Tuning a minibinder against a Hymenobacter STAS domain protein

The target is a STAS domain-containing protein from Hymenobacter.

Target sequence: MEVYREILPNSYLLILADDDAPTAEAQLSSALRLASRSGKPSIWVDCSHLHHLPLSSLRVLLRYYRRLRARQVPLVLCHLGDAAHQLLAKLPTASCPPVVPSLLDAERYCQYRHPLAAHHRVAS

Starting binder sequence: MSEEELRRRAARILRRLDRLSRKHPRLGEYARYAIRSQAIEPREVYLRDLEAIRDRLLREGDEDGRRLAEFLEEALAFFRRLKEERER

The two are predicted to dock like this:
Amino acid sequence: MEVYREILPNSYLLILADDDAPTAEAQLSSALRLASRSGKPSIWVDCSHLHHLPLSSLRVLLRYYRRLRARQVPLVLCHLGDAAHQLLAKLPTASCPPVVPSLLDAERYCQYRHPLAAHHRVAS
Amino acid sequence: MSEEELRRRAARILRRLDRLSRKHPRLGEYARYAIRSQAIEPREVYLRDLEAIRDRLLREGDEDGRRLAEFLEEALAFFRRLKEERER
């Protein structure tokens, strides 16, 4: 798995692509760490180039999803292929990152969850 | 269509996008990402992104948004025709 990034107006976008590189888990973990420290209000993961999701990569995603959720930073998966959908469907709903079909759906999801939750808190 | 011609066409599309999106920079950046991604490796999901952005621009109701939405429909038509040619 290779990981690329793009900076969007309201998000840190990660792009996952198939690769059998032996450092795939470390690359994903490093990319998520950088994304989580970026100061962007949300992290979006474009899965359109990912034909399967290795269990080791799924574990990294779920670990960072939990950490980011605790900090109220949304992590959203988009453009997910059928095989990865089926894998995520086996997870408890509370453990699974949200999956949306498009970039605007990711923005809408983050807008409705992030602004309302942040608005009710005194600290920014 | 050759890869070189596609790259040149995509570059022209992106330059027009940049000019037309000045009043809608956020949606312009999403469209830019989807167009670049489609030109590198086509996926139906990027066409769906462009459709959603076009529809959102039409809902904004301003003339600059309408002009950009019309341009995105032209870009969509180009990519749909290219997809049909590859699947024949």
């Amino acid at each position: 798995m290779e990981v690329y990034r793009e900076i969007l107006p309201n998000s840190y976008l990660l792009i996952l692509a198939d690769d059998d590189a032996p450092t795939a888990e470390a690359q994903l973990s490093s990319a998520l760490r950088l994304a989580s420290r970026s100061g962007k209000p949300s992290i979006w993961v474009d899965c359109s180039h990912l034909h399967h999701l290795p269990l080791s990569s799924l574990r990294v995603l779920l670990r960072y999803y939990r950490r980011l959720r605790a900090r109220q930073v949304p992590l959203v998966l988009c453009h997910l292929g059928d095989a990865a959908h089926q894998l995520l469907a086996k997870l408890p709903t509370a453990s699974c990152p949200p999956v949306v079909p498009s970039l605007l759906d990711a923005e809408r999801y983050c807008q409705y969850r992030h602004p309302l939750a942040a608005h009710h808190r005194v600290a920014s | 269509m050759s890869e070189e011609e596609l790259r040149r066409r995509a570059a022209r599309i992106l330059r027009r996008l940049d000019r037309l999106s000045r009043k809608h920079p956020r949606l312009g950046e999403y469209a830019r990402y989807a167009i670049r991604s489609q030109a590198i490796e086509p996926r139906e999901v990027y066409l769906r992104d462009l459709e959603a952005i076009r529809d959102r621009l039409l809902r904004e109701g301003d003339e600059d948004g309408r002009r950009l939405a019309e341009f995105l429909e032209e870009a969509l038509a180009f990519f749909r025709r290219l997809k049909e040619e590859r699947e024949r």

All structures and binding outcomes here come from computational prediction, and none has been measured.

What is the net effect on binding of changing the binder's Glu41 to Gly?

Result: No net effect is predicted. Glu41, in a loop, hydrogen bonds to the target's His49 and rests against it, while glycine only grazes it. That hydrogen bond appears dispensable. The starting design remains the baseline, the best design so far, on which each mutant is built.

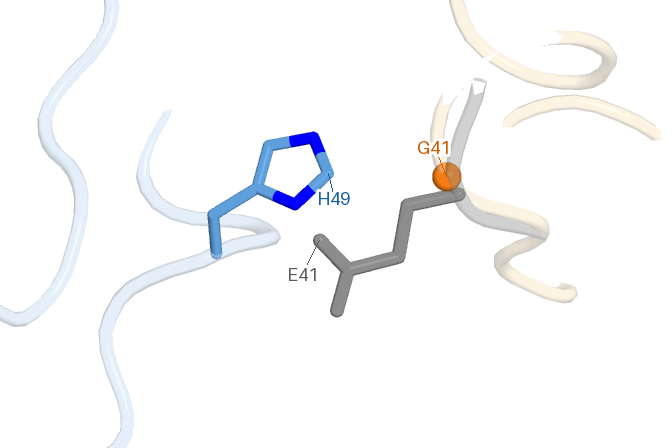
Glu41 to Gly beside the target's His49, with the old side chain gray, the new one orange and target residues blue. Here and below, any dashes link polar atoms that lie close in one sampled model; the text follows the consensus of the predictions, so the two can differ.

Following Tyr46 to Ile, how does the binder compare with the baseline?

Result: It is predicted to bind far worse. Tyr46, on the binder's third helix, hydrogen bonds to the target's Asp46, Ser48 and His49 and lies against His79. Isoleucine keeps only a contact with Ser48. Elsewhere, the binder's Ser37 gains a hydrogen bond to the target's His49, but its Glu41 loses that histidine and its Tyr33 loses the target's Glu6. A shorter side chain with no hydroxyl probably cannot serve this polar patch.

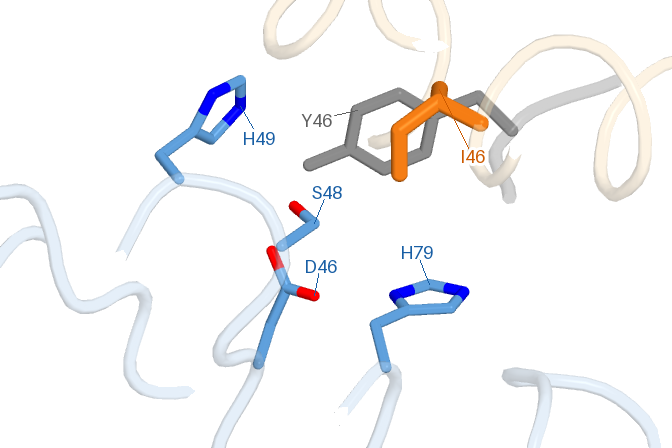
Tyr46 to Ile, with the target's Asp46, Ser48, His49 and His79.

In which direction, if any, does binding move when the binder's Asp49 is changed to Met?

Result: Steeply downward, in the prediction. Asp49, on the third helix, hydrogen bonds to the target's His79 and to the backbone of Leu103, a residue it also leans on. The mutant cannot be placed reliably on the target, plausibly because methionine cannot replace the carboxylate's hydrogen bonds.

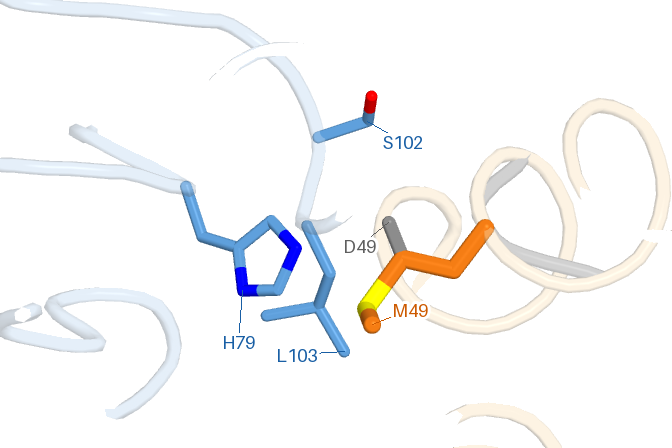
Asp49 to Met, overlaid on the baseline's pose, with the target's His79, Ser102 and Leu103.

Suppose the binder's Tyr30 is changed to Phe. What happens to binding?

Result: Predicted binding falls sharply. Tyr30, on the second helix, sets its ring against the target's Leu8, Trp44, Leu104 and Glu107, and hydrogen bonds to Glu107. Phenylalanine lacks only the hydroxyl, yet no trustworthy complex emerges, which suggests that this hydrogen bond helps anchor the binder.

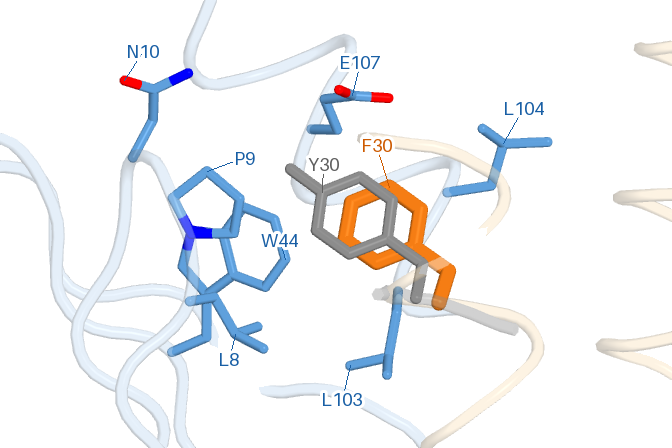
Tyr30 to Phe, with target residues including Leu8, Trp44, Leu104 and Glu107.

Would changing the binder's Asp49 to Tyr make it bind any differently?

Result: Yes, it is expected to bind much more weakly, and its position on the target becomes uncertain. Tyrosine can form hydrogen bonds, but it is uncharged and much larger, so it probably cannot reproduce aspartate's links to the target's His79 and Leu103 backbone.

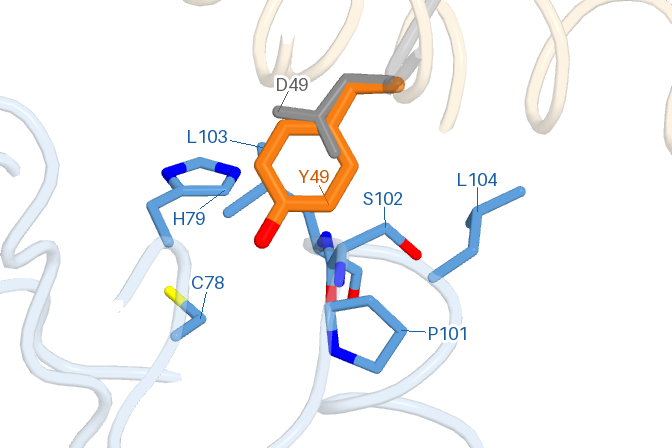
Asp49 to Tyr, overlaid on the baseline's pose, with target residues including His79, Ser102 and Leu103.

What does changing the binder's Leu27 to Lys do to binding overall?

Result: A large net loss is predicted, with no dependable bound arrangement. Leu27, on the second helix, only brushes the target's Leu104, so direct contacts do not explain this. The leucine may support the binder's own fold, which a charged lysine could disturb.

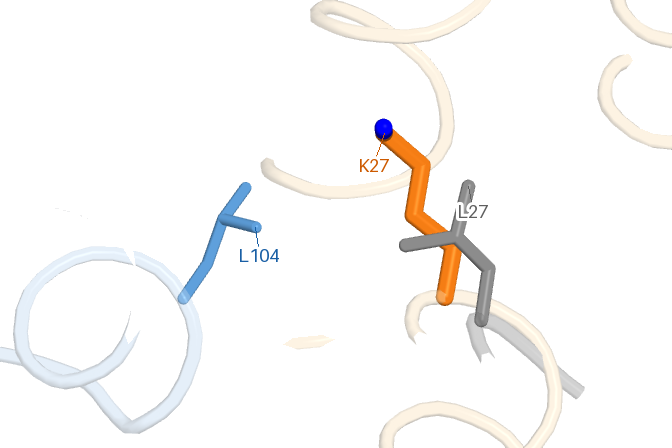
Leu27 to Lys, with the target's Leu104.

With Asp49 changed to Ser, how does the binder measure up to the baseline?

Result: Its computed binding is far worse, and its placement is again unreliable. Serine is small and polar, so excess bulk cannot be the whole problem at this position. It likely lacks the reach and charge to hold the target's His79 and Leu103 backbone together.

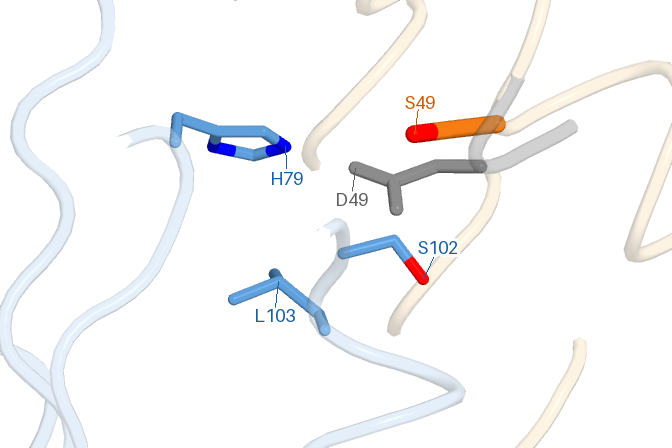
Asp49 to Ser, with the target's His79, Ser102 and Leu103.

Which way, if either, does binding shift with the binder's Glu41 changed to Thr?

Result: No real shift is predicted. Threonine still touches the target's His49 but gives up the hydrogen bond. Like glycine, it suggests that this loop position contributes little, and the baseline keeps Glu41.

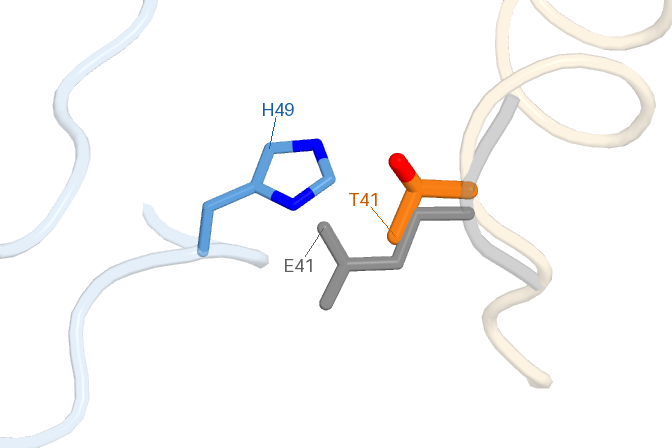
Glu41 to Thr, with the target's His49.

What happens to binding if the binder's Glu29 is changed to Gln?

Result: Modelled binding stays about level. Glutamate and glutamine both rest on the target's Pro9 from the second helix, although in the mutant the binder's Asp49 no longer leans on the target's Leu103. Simply removing the negative charge seems to gain nothing, and the baseline stands.

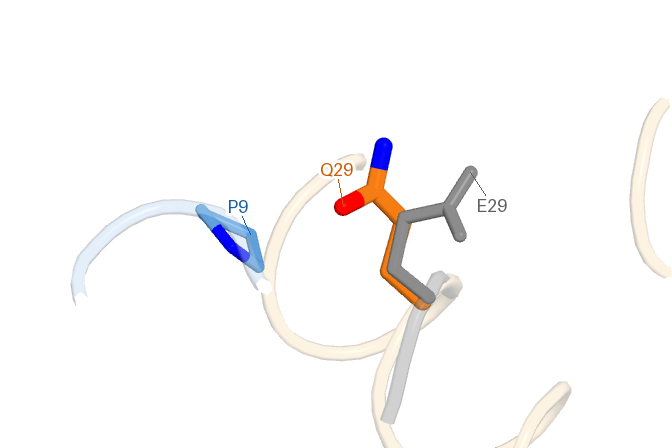
Glu29 to Gln, with the target's Pro9.

Would the binder hold the target any differently with its Asp49 changed to Thr?

Result: Yes, far more weakly by prediction, with no credible placement. Threonine is close to aspartate in size but offers a hydroxyl instead of a carboxylate. Methionine, tyrosine, serine and threonine all lack that charged group, making it the likeliest requirement beside the target's His79 and Leu103 backbone.

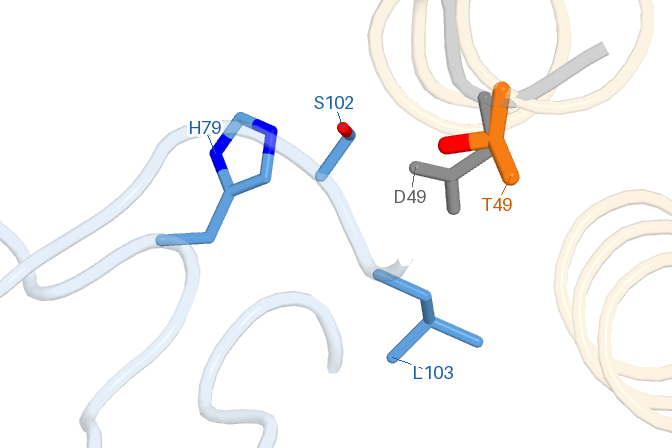
Asp49 to Thr, with the target's His79, Ser102 and Leu103.

What is the net effect of changing the binder's Ile53 to Asp?

Result: A large loss of binding is predicted. Ile53, on the third helix, makes a hydrophobic contact with the target's Leu104, whereas the mutant has no well-defined position on the target. Pressing a charge against leucine probably costs aspartate its surrounding water without supplying a partner in return.

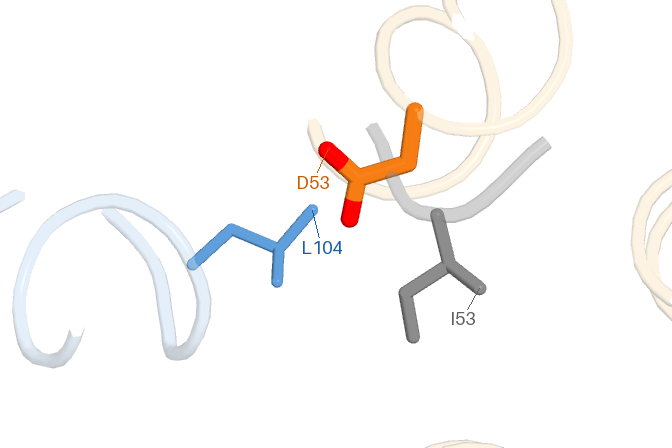
Ile53 to Asp, overlaid on the baseline's pose, with the target's Leu104.

After Ala34 to Leu, how does the binder compare with the baseline?

Result: It is predicted to bind better. Ala34, on the second helix, has no consistent contact with the target, but leucine reaches the target's Leu103, probably filling a hydrophobic gap. Nearby, the binder's Arg43 settles against the target's His49, its Asp49 trades close contact with Leu103 for His79, and its Tyr46 eases off the target's Asp46 while keeping the hydrogen bond. Leu34 joins the baseline.

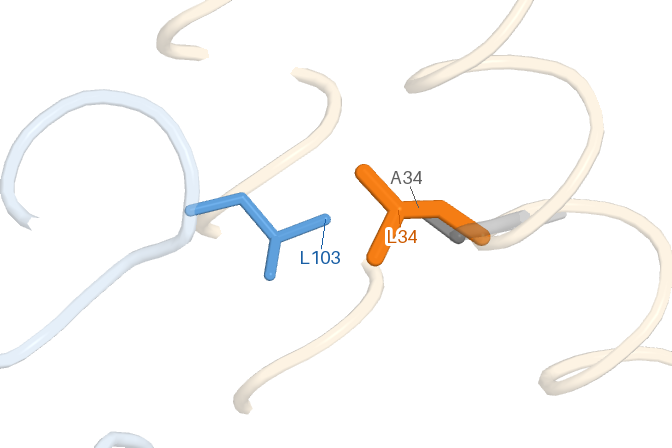
Ala34 to Leu, with the target's Leu103.

Does binding go up, down or neither when the binder's Tyr33 is changed to Arg?

Result: Far down, according to the prediction, and the complex becomes uncertain. Tyr33, on the second helix, lies across the target's Glu6, Leu13, Ile15 and Leu103 and hydrogen bonds to its Asp46. Arginine might seem suited to those acids, but a flexible, charged chain is probably a poor substitute for a ring on the hydrophobic residues.

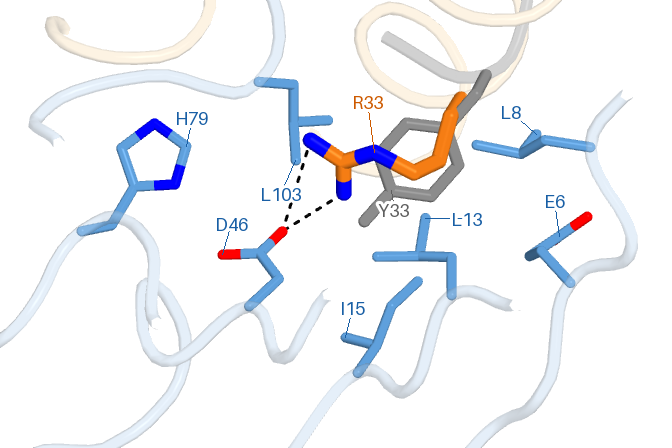
Tyr33 to Arg, with target residues including Glu6, Leu13, Ile15, Asp46 and Leu103.

Now take the binder's Glu29 to Arg. What happens to binding?

Result: Predicted binding increases. Glutamate touches only the target's Pro9. Arginine keeps that contact, lies along Leu8, forms a salt bridge with Glu6 and hydrogen bonds to the backbone of Ile7. Since glutamine made little difference, the gain probably comes from arginine's reach and positive charge. Arg29 is carried forward with Leu34.

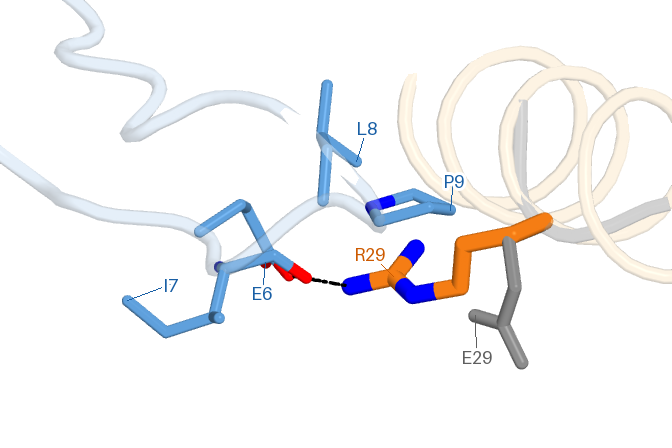
Glu29 to Arg, with the target's Glu6, Ile7, Leu8 and Pro9.

Would changing the binder's Tyr30 to Arg alter how it binds?

Result: Yes, much weaker binding is expected, with no reliable placement. Arginine could in principle pair with the target's Glu107, but it has no ring to fit against Leu8, Trp44 and Leu104. Taken with the phenylalanine mutant, this implies that the site needs both ring and hydroxyl.

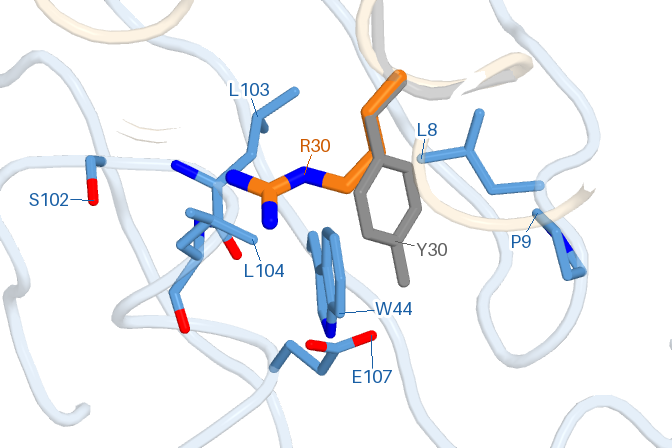
Tyr30 to Arg, overlaid on the baseline's pose, with target residues including Leu8, Trp44, Leu104 and Glu107.

What is the net effect on binding of changing the binder's Ala52 to Met?

Result: A net gain is predicted. Ala52, on the third helix, scarcely reaches the target's Leu104, while methionine lies against both Leu104 and Ser102. Its longer, nonpolar chain likely extends the hydrophobic contact begun by the binder's Ile53. Met52 is kept.

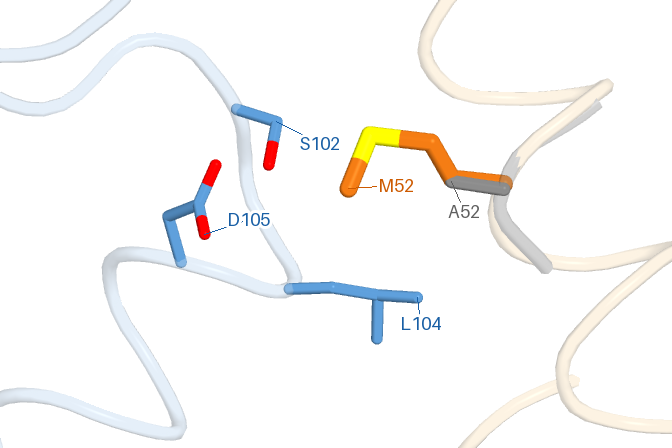
Ala52 to Met, with the target's Ser102, Leu104 and Asp105.

The best design overall combines Ala34 to Leu, Glu29 to Arg and Ala52 to Met. It is predicted to bind far better than the starting design, with a confidently modelled interface.

Final binder sequence: MSEEELRRRAARILRRLDRLSRKHPRLGRYARYLIRSQAIEPREVYLRDLEMIRDRLLREGDEDGRRLAEFLEEALAFFRRLKEERER

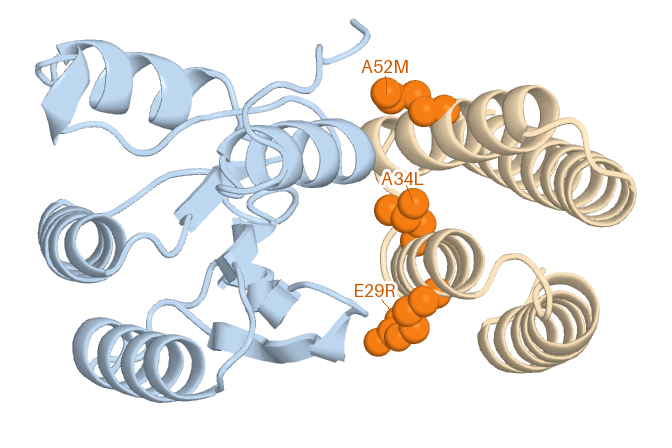
The whole final complex, with the target pale blue, the binder pale orange and the side chains that differ from the start as orange spheres.

For this target, the predictions favor a binder anchored by tyrosines at positions 30, 33 and 46 and an aspartate at 49. Tyr30 and Tyr33 each cover hydrophobic surface while hydrogen bonding to a target acid, Glu107 and Asp46 respectively. The binder's Tyr46 serves the target's polar patch of Asp46, Ser48 and His49, and its Asp49 links the target's His79 with the Leu103 backbone.

Around these anchors, the predictions favor nonpolar side chains facing the target's Leu103 and Leu104, namely the binder's Leu34, Met52 and Ile53, and an arginine at 29 reaching the target's Glu6. The final model also shows salt bridges from the binder's Arg36 to the target's Glu6 and from its Arg26 and Arg56 to Glu107, though no mutant tests them. Binder position 41 tolerates glycine or threonine. The changes to avoid, as predicted, are removing the carboxylate at binder position 49, giving up an anchoring tyrosine's ring or hydroxyl, and putting a charge in place of the binder's Leu27 or Ile53.